An asparagine on one strand of the target, ribosomal protein S24e from Parvarchaeum, lay at the centre of the site, with two aspartates close by. A nanobody was modelled against this surface and altered in rounds, each starting from the best design so far, called the template. All structures and binding outcomes were computed predictions, and none was measured by experiment.

Target sequence: MELKIESNKNDMYFDRDIIEFRIKLESGEMAKIEDVKKALEAQGVNGTILIYTIKSLYGKNEAKGIAHLYKDEKTAMKVLPKYILKKNGIENGKEETKKQ

Starting nanobody, numbered sequentially and not by an antibody scheme: QVQLVESGGGLVRTGGSLRLSCAASGSISSDLTFKWYRQAPGLQREWIATINSEGGAMYASSVEGRFTGSRENEETVYLYLNNLEPEDTAVYYCEVIDRGLRASYWGQGTQVTVSS

Here is the predicted structure of the unmutated complex.
Amino acid sequence: MELKIESNKNDMYFDRDIIEFRIKLESGEMAKIEDVKKALEAQGVNGTILIYTIKSLYGKNEAKGIAHLYKDEKTAMKVLPKYILKKNGIENGKEETKKQ
Amino acid sequence: QVQLVESGGGLVRTGGSLRLSCAASGSISSDLTFKWYRQAPGLQREWIATINSEGGAMYASSVEGRFTGSRENEETVYLYLNNLEPEDTAVYYCEVIDRGLRASYWGQGTQVTVSS
């Protein structure tokens, strides 16, 4: 995949950066969260990266997404709902799973 | 109190280069992140680069490969603008984010004009 960063905004209220990105996928390739995080790191994004959304752009082998960049995991755990944390590989010790 | 001063703007021809600088004074924290933006006439402000406290940089795709950010020290960063095109004409702004104080400050902007 090829990732391009389109926006990087600081959100002082939640002590995070909001990163908007696009990815170009090869035929049959899926945008796995871990691969997207590695691609962001290769673009110079350092810190605790959580993928908030990834949305496929129908018919283009592309996706767009929003990532959050936190100082540490503790900060992210204070702000984000458990289902976002879980999909990013951050487990909790309590049952706070949100029904969908 | 923190004050930001951008400088280095000017008029250049297509293909030319400029070095912009952003200097923060009165900073209380060494954990400063600098961000560069630009705003062309009639357009919204566009993020173009971030230079973190460790000197690492990330770039918007519109300038990647042509612009290079670097950190001179804890309070000063540069943005090297290379291979400039008329579409790069804008006011360039620096923002400094002091994460210790949870505050950000903006400079007044520096004009970059690229002629054919």
């Amino acid at each position: 995949m090829e990732l391009k960063i389109e926006s990087n905004k600081n959100d002082m209220y939640f002590d995070r950066d909001i990163i908007e990105f696009r990815i170009k996928l090869e035929s049959g390739e899926m945008a796995k969260i871990e691969d997207v995080k590695k691609a962001l790191e290769a673009q110079g994004v350092n810190g605790t990266i959580l993928i908030y959304t990834i949305k496929s752009l129908y018919g283009k082998n592309e996706a767009k997404g929003i990532a959050h960049l936190y100082k540490d995991e503790k900060t992210a755990m204070k702000v984000l709902p458990k289902y976002i944390l879980k999909k990013n590989g951050i487990e909790n010790g309590k049952e706070e799973t949100k029904k969908q | 109190q923190v004050q930001l001063v951008e400088s280095g703007g000017g008029l250049v021809r297509t293909g030319g280069s400029l070095r912009l600088s952003c200097a923060a004074s009165g900073s209380i924290s060494s954990d400063l992140t600098f961000k560069w933006y630009r705003q062309a006439p009639g357009l919204q402000r566009e993020w173009i680069a971030t230079i973190n406290s460790e000197g690492g940089a990330m770039y918007a795709s519109s300038v990647e490969g042509r612009f290079t950010g670097s950190r001179e020290n804890e309070e000063t960063v540069y943005l090297y603008l290379n291979n400039l095109e008329p579409e790069d004409t804008a006011v360039y702004y620096c923002e400094v984010i002091d994460r210790g104080l949870r505050a950000s400050y903006w400079g007044q902007g520096t004009q970059v004009t690229v002629s054919s």

That asparagine, the target's Asn8, was hydrogen-bonded to the binder's Lys35 and Thr50. Two binder framework residues followed the same strand: Trp47 lay along target residues 5 to 8, and Ser61 paired backbones with the target's Ile5. CDR3 reached toward the target's Met12 to Asp15.

## Round 1: position 99

Arginine 99, a CDR3 residue salt-bridged to the target's Asp15, was changed to tyrosine. The variant was inferior by the score and was set aside. No reliable binding pose emerged, perhaps because a neutral ring could not replace the charge pair.

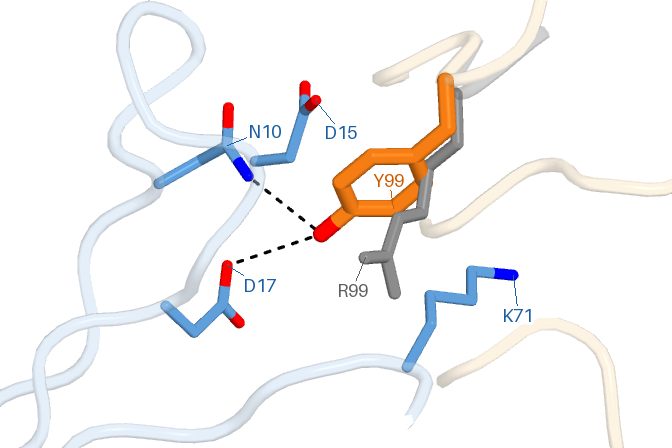
Arginine 99 to tyrosine near the target's Asn10, Asp15 and Asp17, with the old side chain gray, the new one orange and target residues blue. Throughout, dashed lines are the polar contacts of just the one model drawn; the text follows the consensus of the predictions, so the two can differ.

## Round 2: positions 57, 99 and 103

Alanine 57 in CDR2 became arginine, while in CDR3 arginine 99 became glutamine and alanine 103 became isoleucine. Ala57 had grazed the target's Gln43 and Gly44, Ala103 had grazed its Met12, and Arg99 had paired with its Asp15.

By the score, the combination was inferior to the template. Its placement was uncertain. Losing the charge at 99 may again have mattered, though the other changes could also have contributed.

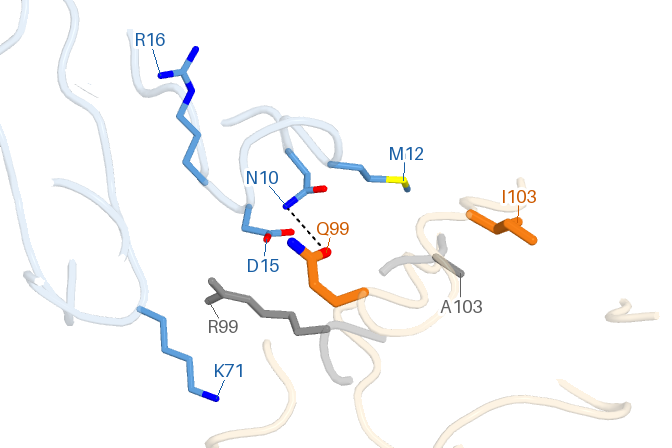
Arginine 99 to glutamine and alanine 103 to isoleucine, near the target's Met12 and Asp15.

## Round 3: position 35

Lysine 35 in CDR1, which hydrogen-bonded to the target's Asn8 and formed a salt bridge with its Asp17, was changed to phenylalanine. This proved far inferior by the score, and no dependable complex was predicted. Phenylalanine has neither a charge nor a side-chain donor, so it probably left both polar partners unsatisfied.

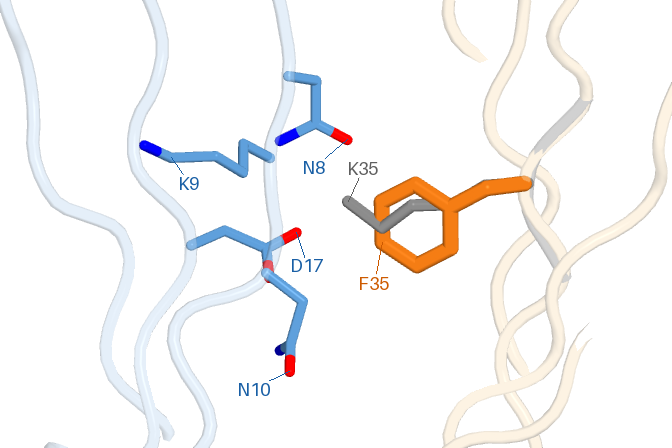
Lysine 35 to phenylalanine, laid onto the template's pose, beside the target's Asn8 and Asp17.

## Round 4: positions 59, 99 and 102

The changes were tyrosine 59 to glutamate, arginine 99 to serine and arginine 102 to lysine. Tyr59 in CDR2 had brushed the target's Ile5. In CDR3, Arg99 had bridged to the target's Asp15, and Arg102 had hydrogen-bonded to the backbone of its Tyr13.

The score rated the variant far inferior. It had no trustworthy pose. Removing both CDR3 guanidinium groups was a plausible cause, but no single change could be blamed.

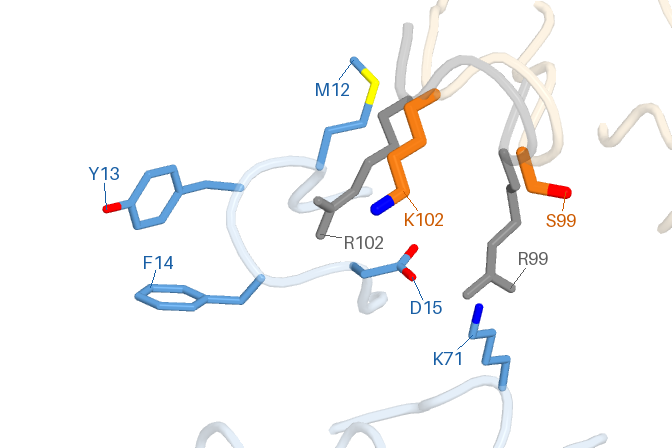
Arginine 102 to lysine and arginine 99 to serine, near the target's Tyr13 and Asp15.

## Round 5: position 102

Arginine 102, the hydrogen-bond partner of the target's Tyr13 backbone, was changed to isoleucine. The result was far inferior by the score, with the binder's position unresolved. An exposed loop backbone offers carbonyl oxygens to a long donor, and a short hydrocarbon presumably could not engage them.

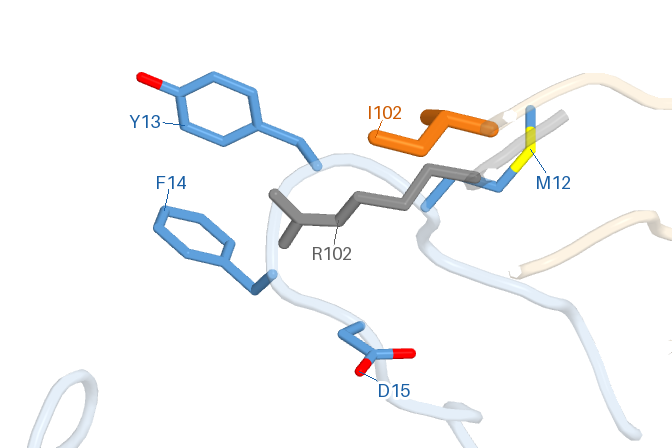
Arginine 102 to isoleucine beside the target's Met12, Tyr13 and Phe14.

## Round 6: positions 57, 58 and 97

In CDR2, alanine 57 went to threonine and methionine 58 to isoleucine; in CDR3, isoleucine 97 went to valine. Ala57 had skimmed the target's Gln43 and Gly44, Met58 had rested against its Ile5, Asn8 and Val45, and Ile97 against its Asn10.

This design was superior by the score and became the template. Ile58 now lay against the target's Gly44 and Val45, while Thr57 and Val97 kept their predecessors' contacts. The binder's Lys35 added packing with the target's Lys9 and Asn10, and its Trp47 bonded to the target's Asn8 backbone. The branched residues may have seated the binder more closely, although none was tested alone.

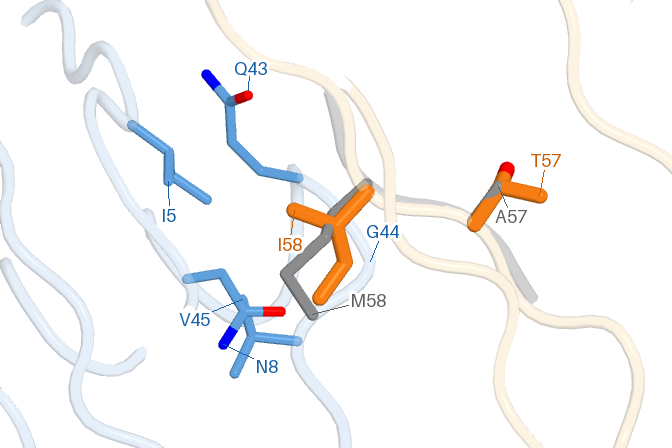
Methionine 58 to isoleucine and alanine 57 to threonine, near the target's Ile5, Gly44 and Val45.

## Round 7: positions 50, 59 and 99

Threonine 50 in CDR2 was changed to valine, tyrosine 59 to isoleucine and arginine 99 to threonine. Thr50 had hydrogen-bonded to the target's Asn8, and Tyr59 had lightly touched its Ile5. In this template Arg99 bridged to both of the target's Asp15 and Asp17, and bonded to its Asn10 and Arg16 backbone.

Far inferior by the score, the variant yielded no credible pose. The loss of Thr50's hydroxyl, of Arg99's polar network, or of both could account for this.

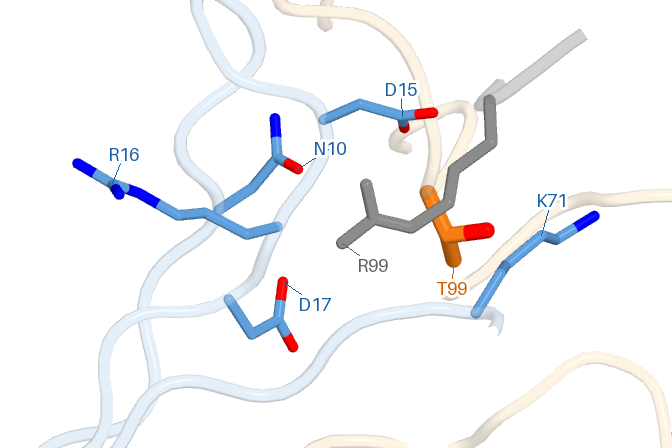
Arginine 99 to threonine, laid onto the template's pose, near the target's Asp15, Arg16 and Asp17.

## Round 8: positions 35 and 104

Lysine 35 became serine, and serine 104 in CDR3 became methionine. Lys35 had touched the target's Asn8, Lys9 and Asn10 and paired with its Asp17; Ser104 had only grazed its Met12.

The pair was far inferior by the score, and the prediction settled on no firm arrangement. Serine at 35, though polar, was probably too short and lacked the needed charge.

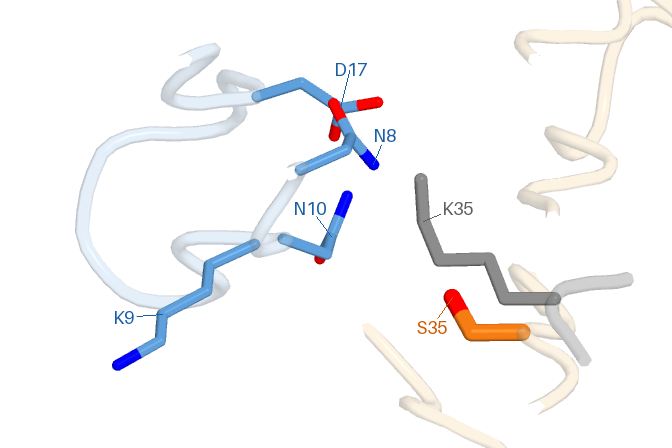
Lysine 35 to serine beside the target's Asn8, Asn10 and Asp17.

## Round 9: position 52

Asparagine 52 in CDR2, which had no consistent contact with the target, was changed to tyrosine. The score placed this design superior to the template, which it replaced.

Tyr52 hydrogen-bonded to the target's Asp17 and leaned against its Leu69. The binder's Ile58 regained contact with the target's Asn8, while the bonds from Lys35 and Trp47 to that residue's backbone disappeared. Tyrosine apparently suited a mixed patch, offering a ring to the leucine and a hydroxyl to the carboxylate.

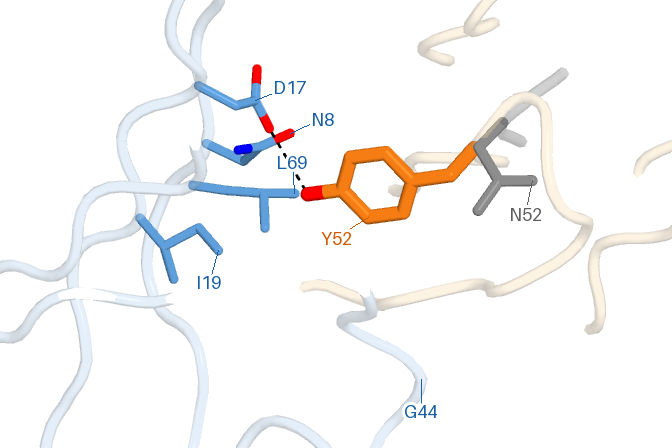
Asparagine 52 to tyrosine with the target's Asp17, Ile19 and Leu69.

## Round 10: positions 35, 56 and 57

Lysine 35 went to aspartate and, in CDR2, glycine 56 to threonine and threonine 57 to histidine. Lys35 had engaged the target's Asn8, Asn10 and Asp17, while the other two had brushed the region of its Gly44.

The outcome was far inferior by the score. No convincing pose was found. An acid facing the target's Asp17 would be expected to turn attraction into repulsion, whatever the CDR2 changes added.

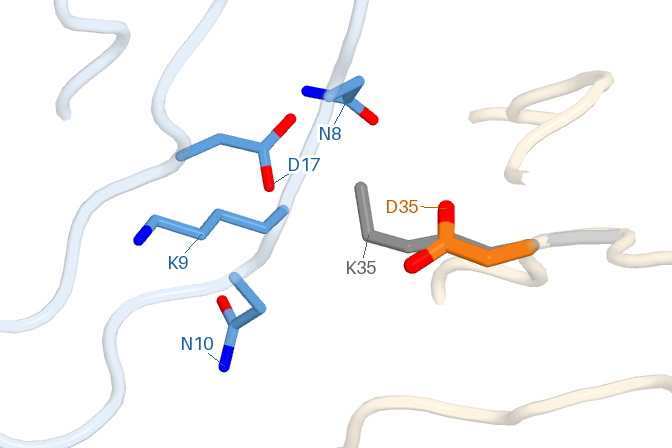
Lysine 35 to aspartate, laid onto the template's pose, near the target's Asn8 and Asp17.

## Round 11: positions 52, 56 and 104

The changes were tyrosine 52 to methionine, glycine 56 to threonine and serine 104 to tryptophan. Tyr52 had contacted the target's Asp17 and Leu69, whereas Gly56 and Ser104 had merely skimmed its Gly44 and Met12, respectively.

By the score this variant was far inferior. Thr56 and Trp104 packed more fully against those same neighbours, but Met52 made only glancing contacts, and the binder's Lys35 lost the target's Asn8 and Asn10. Added packing seemingly did not repay the lost hydrogen bonds.

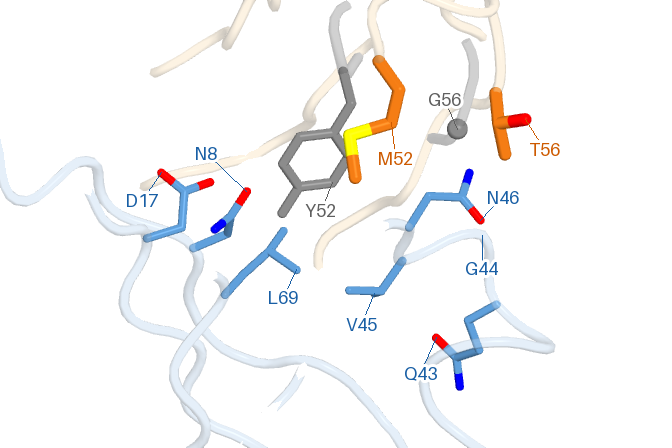
Tyrosine 52 to methionine and glycine 56 to threonine, near the target's Asp17, Gly44 and Leu69.

## Round 12: position 34

Phenylalanine 34 in CDR1, with no regular partner on the target, was changed to methionine. The two designs were comparable by the score, and the template was kept. Met34 also stayed clear of the target, probably facing into the nanobody. The binder's Lys35 ceased to pack against the target's Asn10, at no evident cost.

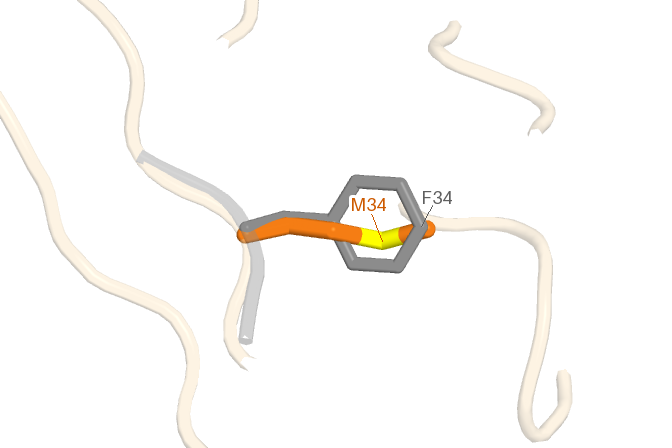
Phenylalanine 34 to methionine, with no target residue near enough to draw.

## Round 13: positions 54 and 56

In CDR2, glutamate 54 became glycine and glycine 56 became asparagine. They had lightly touched the target's Asn46 and Gly44, respectively.

Superior by the score, this variant became the template. Asn56 hydrogen-bonded to the target's Gly44 backbone and packed against its Asn46, Gly54 made no lasting contact, and the binder's Arg99 re-formed its bridge to the target's Asp15. The new amide bond may have helped, as may glycine's flexibility; the two changes were not separated.

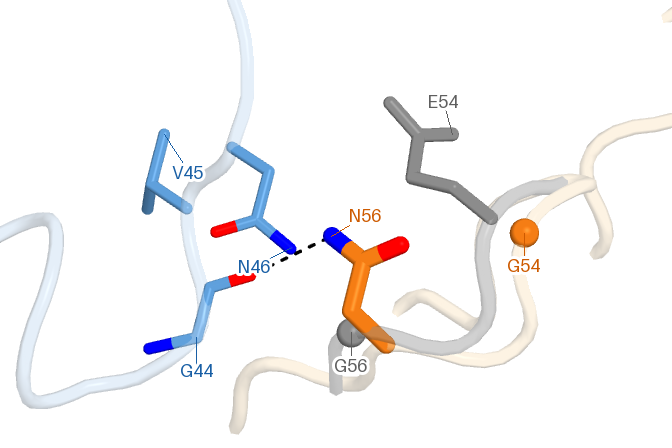
Glycine 56 to asparagine and glutamate 54 to glycine, beside the target's Gly44, Val45 and Asn46.

## Round 14: positions 58 and 102

Isoleucine 58 was changed to serine and arginine 102 to methionine. Ile58 had nestled among the target's Ile5, Asn8, Gly44 and Val45, and Arg102 had bonded to the backbone of its Met12 and Tyr13.

The score showed a far inferior design. Ser58 hydrogen-bonded to the target's Asn8 but gave up the packing, and Met102 only grazed the target's Met12 and Asp15. The binder's Thr50, Tyr52 and Asn56 all lost hydrogen bonds, suggesting that CDR2 had shifted without its hydrophobic support.

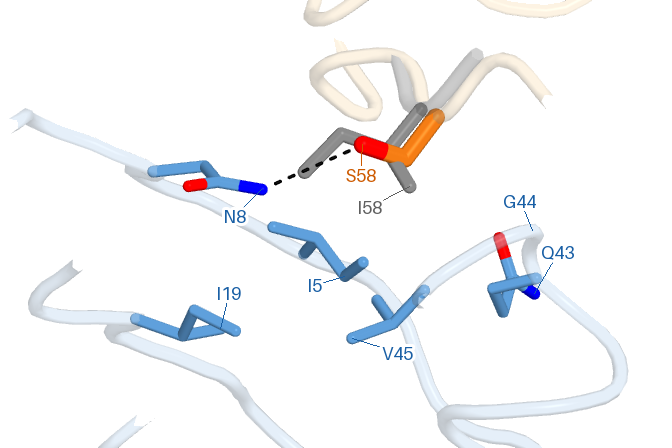
Isoleucine 58 to serine among the target's Ile5, Asn8, Gly44 and Val45.

## Round 15: positions 35, 58 and 103

Lysine 35 went to glutamate, isoleucine 58 to valine and alanine 103 to isoleucine. Lys35 had held the target's Asn8, Asn10 and Asp17, Ile58 had packed between its Ile5 and Val45, and Ala103 had brushed its Met12.

This set was far inferior by the score and could not be placed with confidence. Charge reversal opposite the target's Asp17 was the likeliest cause, though it was not isolated.

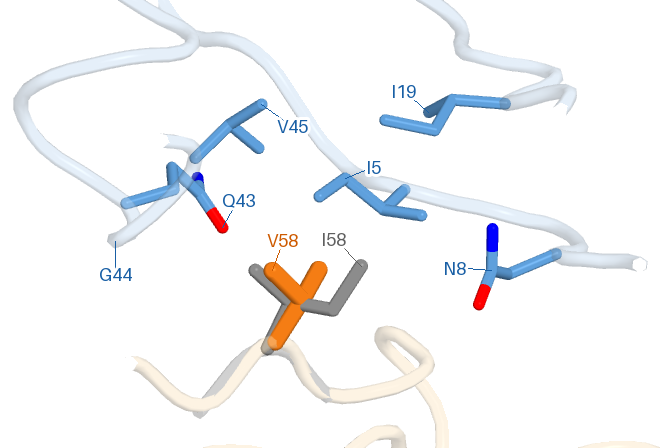
Isoleucine 58 to valine, laid onto the template's pose, near the target's Ile5, Asn8 and Val45.

## Round 16: positions 52, 97 and 99

Tyrosine 52 became tryptophan, valine 97 became histidine and arginine 99 became histidine. Tyr52 had met the target's Asp17 and Leu69, Val97 its Asn10, and Arg99 its Asp15.

The variant was inferior by the score. Trp52 packed against the target's Val45 and Leu69, and His97 bonded to its Asn10 and touched its Met12. However, Trp52 made no bond to the target's Asp17, His99 made none to its Asp15, and Lys35 lost its bond to the target's Asn8. These polar losses probably outweighed the gains.

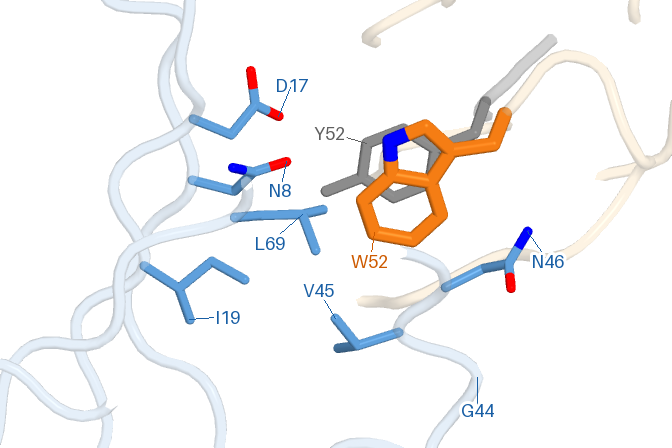
Tyrosine 52 to tryptophan near the target's Asp17, Val45 and Leu69.

## The resulting design

The best design was that of round 13, far superior to the start by the score and with a confidently predicted interface. It carried Tyr52, Gly54, Asn56, Thr57, Ile58 and Val97. Its unchanged Asp31 also formed a salt bridge with the target's Lys71.

Final sequence: QVQLVESGGGLVRTGGSLRLSCAASGSISSDLTFKWYRQAPGLQREWIATIYSGGNTIYASSVEGRFTGSRENEETVYLYLNNLEPEDTAVYYCEVVDRGLRASYWGQGTQVTVSS

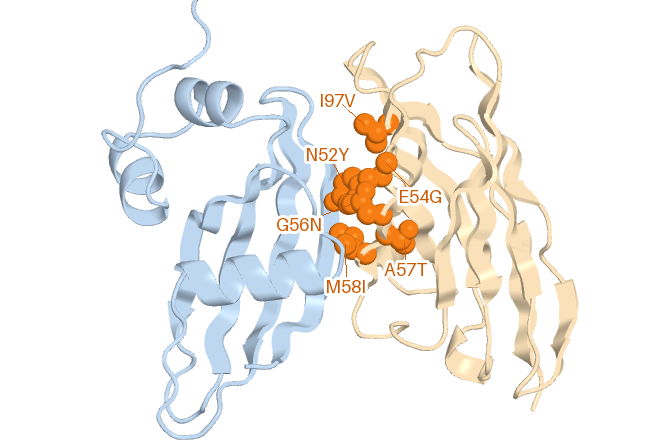
The whole final complex, with the target pale blue, the binder pale orange and side chains that differ from the start as orange spheres.

The predictions favored a binder that met the target's aspartates and exposed backbone with long, positive side chains: Lys35 for the target's Asn8 and Asp17, Arg99 for its Asp15, and Arg102 for the backbone of its Met12 and Tyr13. Each position suffered from a lone uncharged substitution. The binder's Trp47, Thr50 and Ser61 lined the target's strand, though none was varied alone.

In CDR2, the predictions favored tyrosine at 52, joining the target's Asp17 and Leu69. Less directly, they supported isoleucine at 58 against the target's Ile5 and Val45, and asparagine at 56 for its Gly44 backbone. They weighed against an acid at binder position 35, against removing any of the three positive charges, and against trading established hydrogen bonds for extra bulk.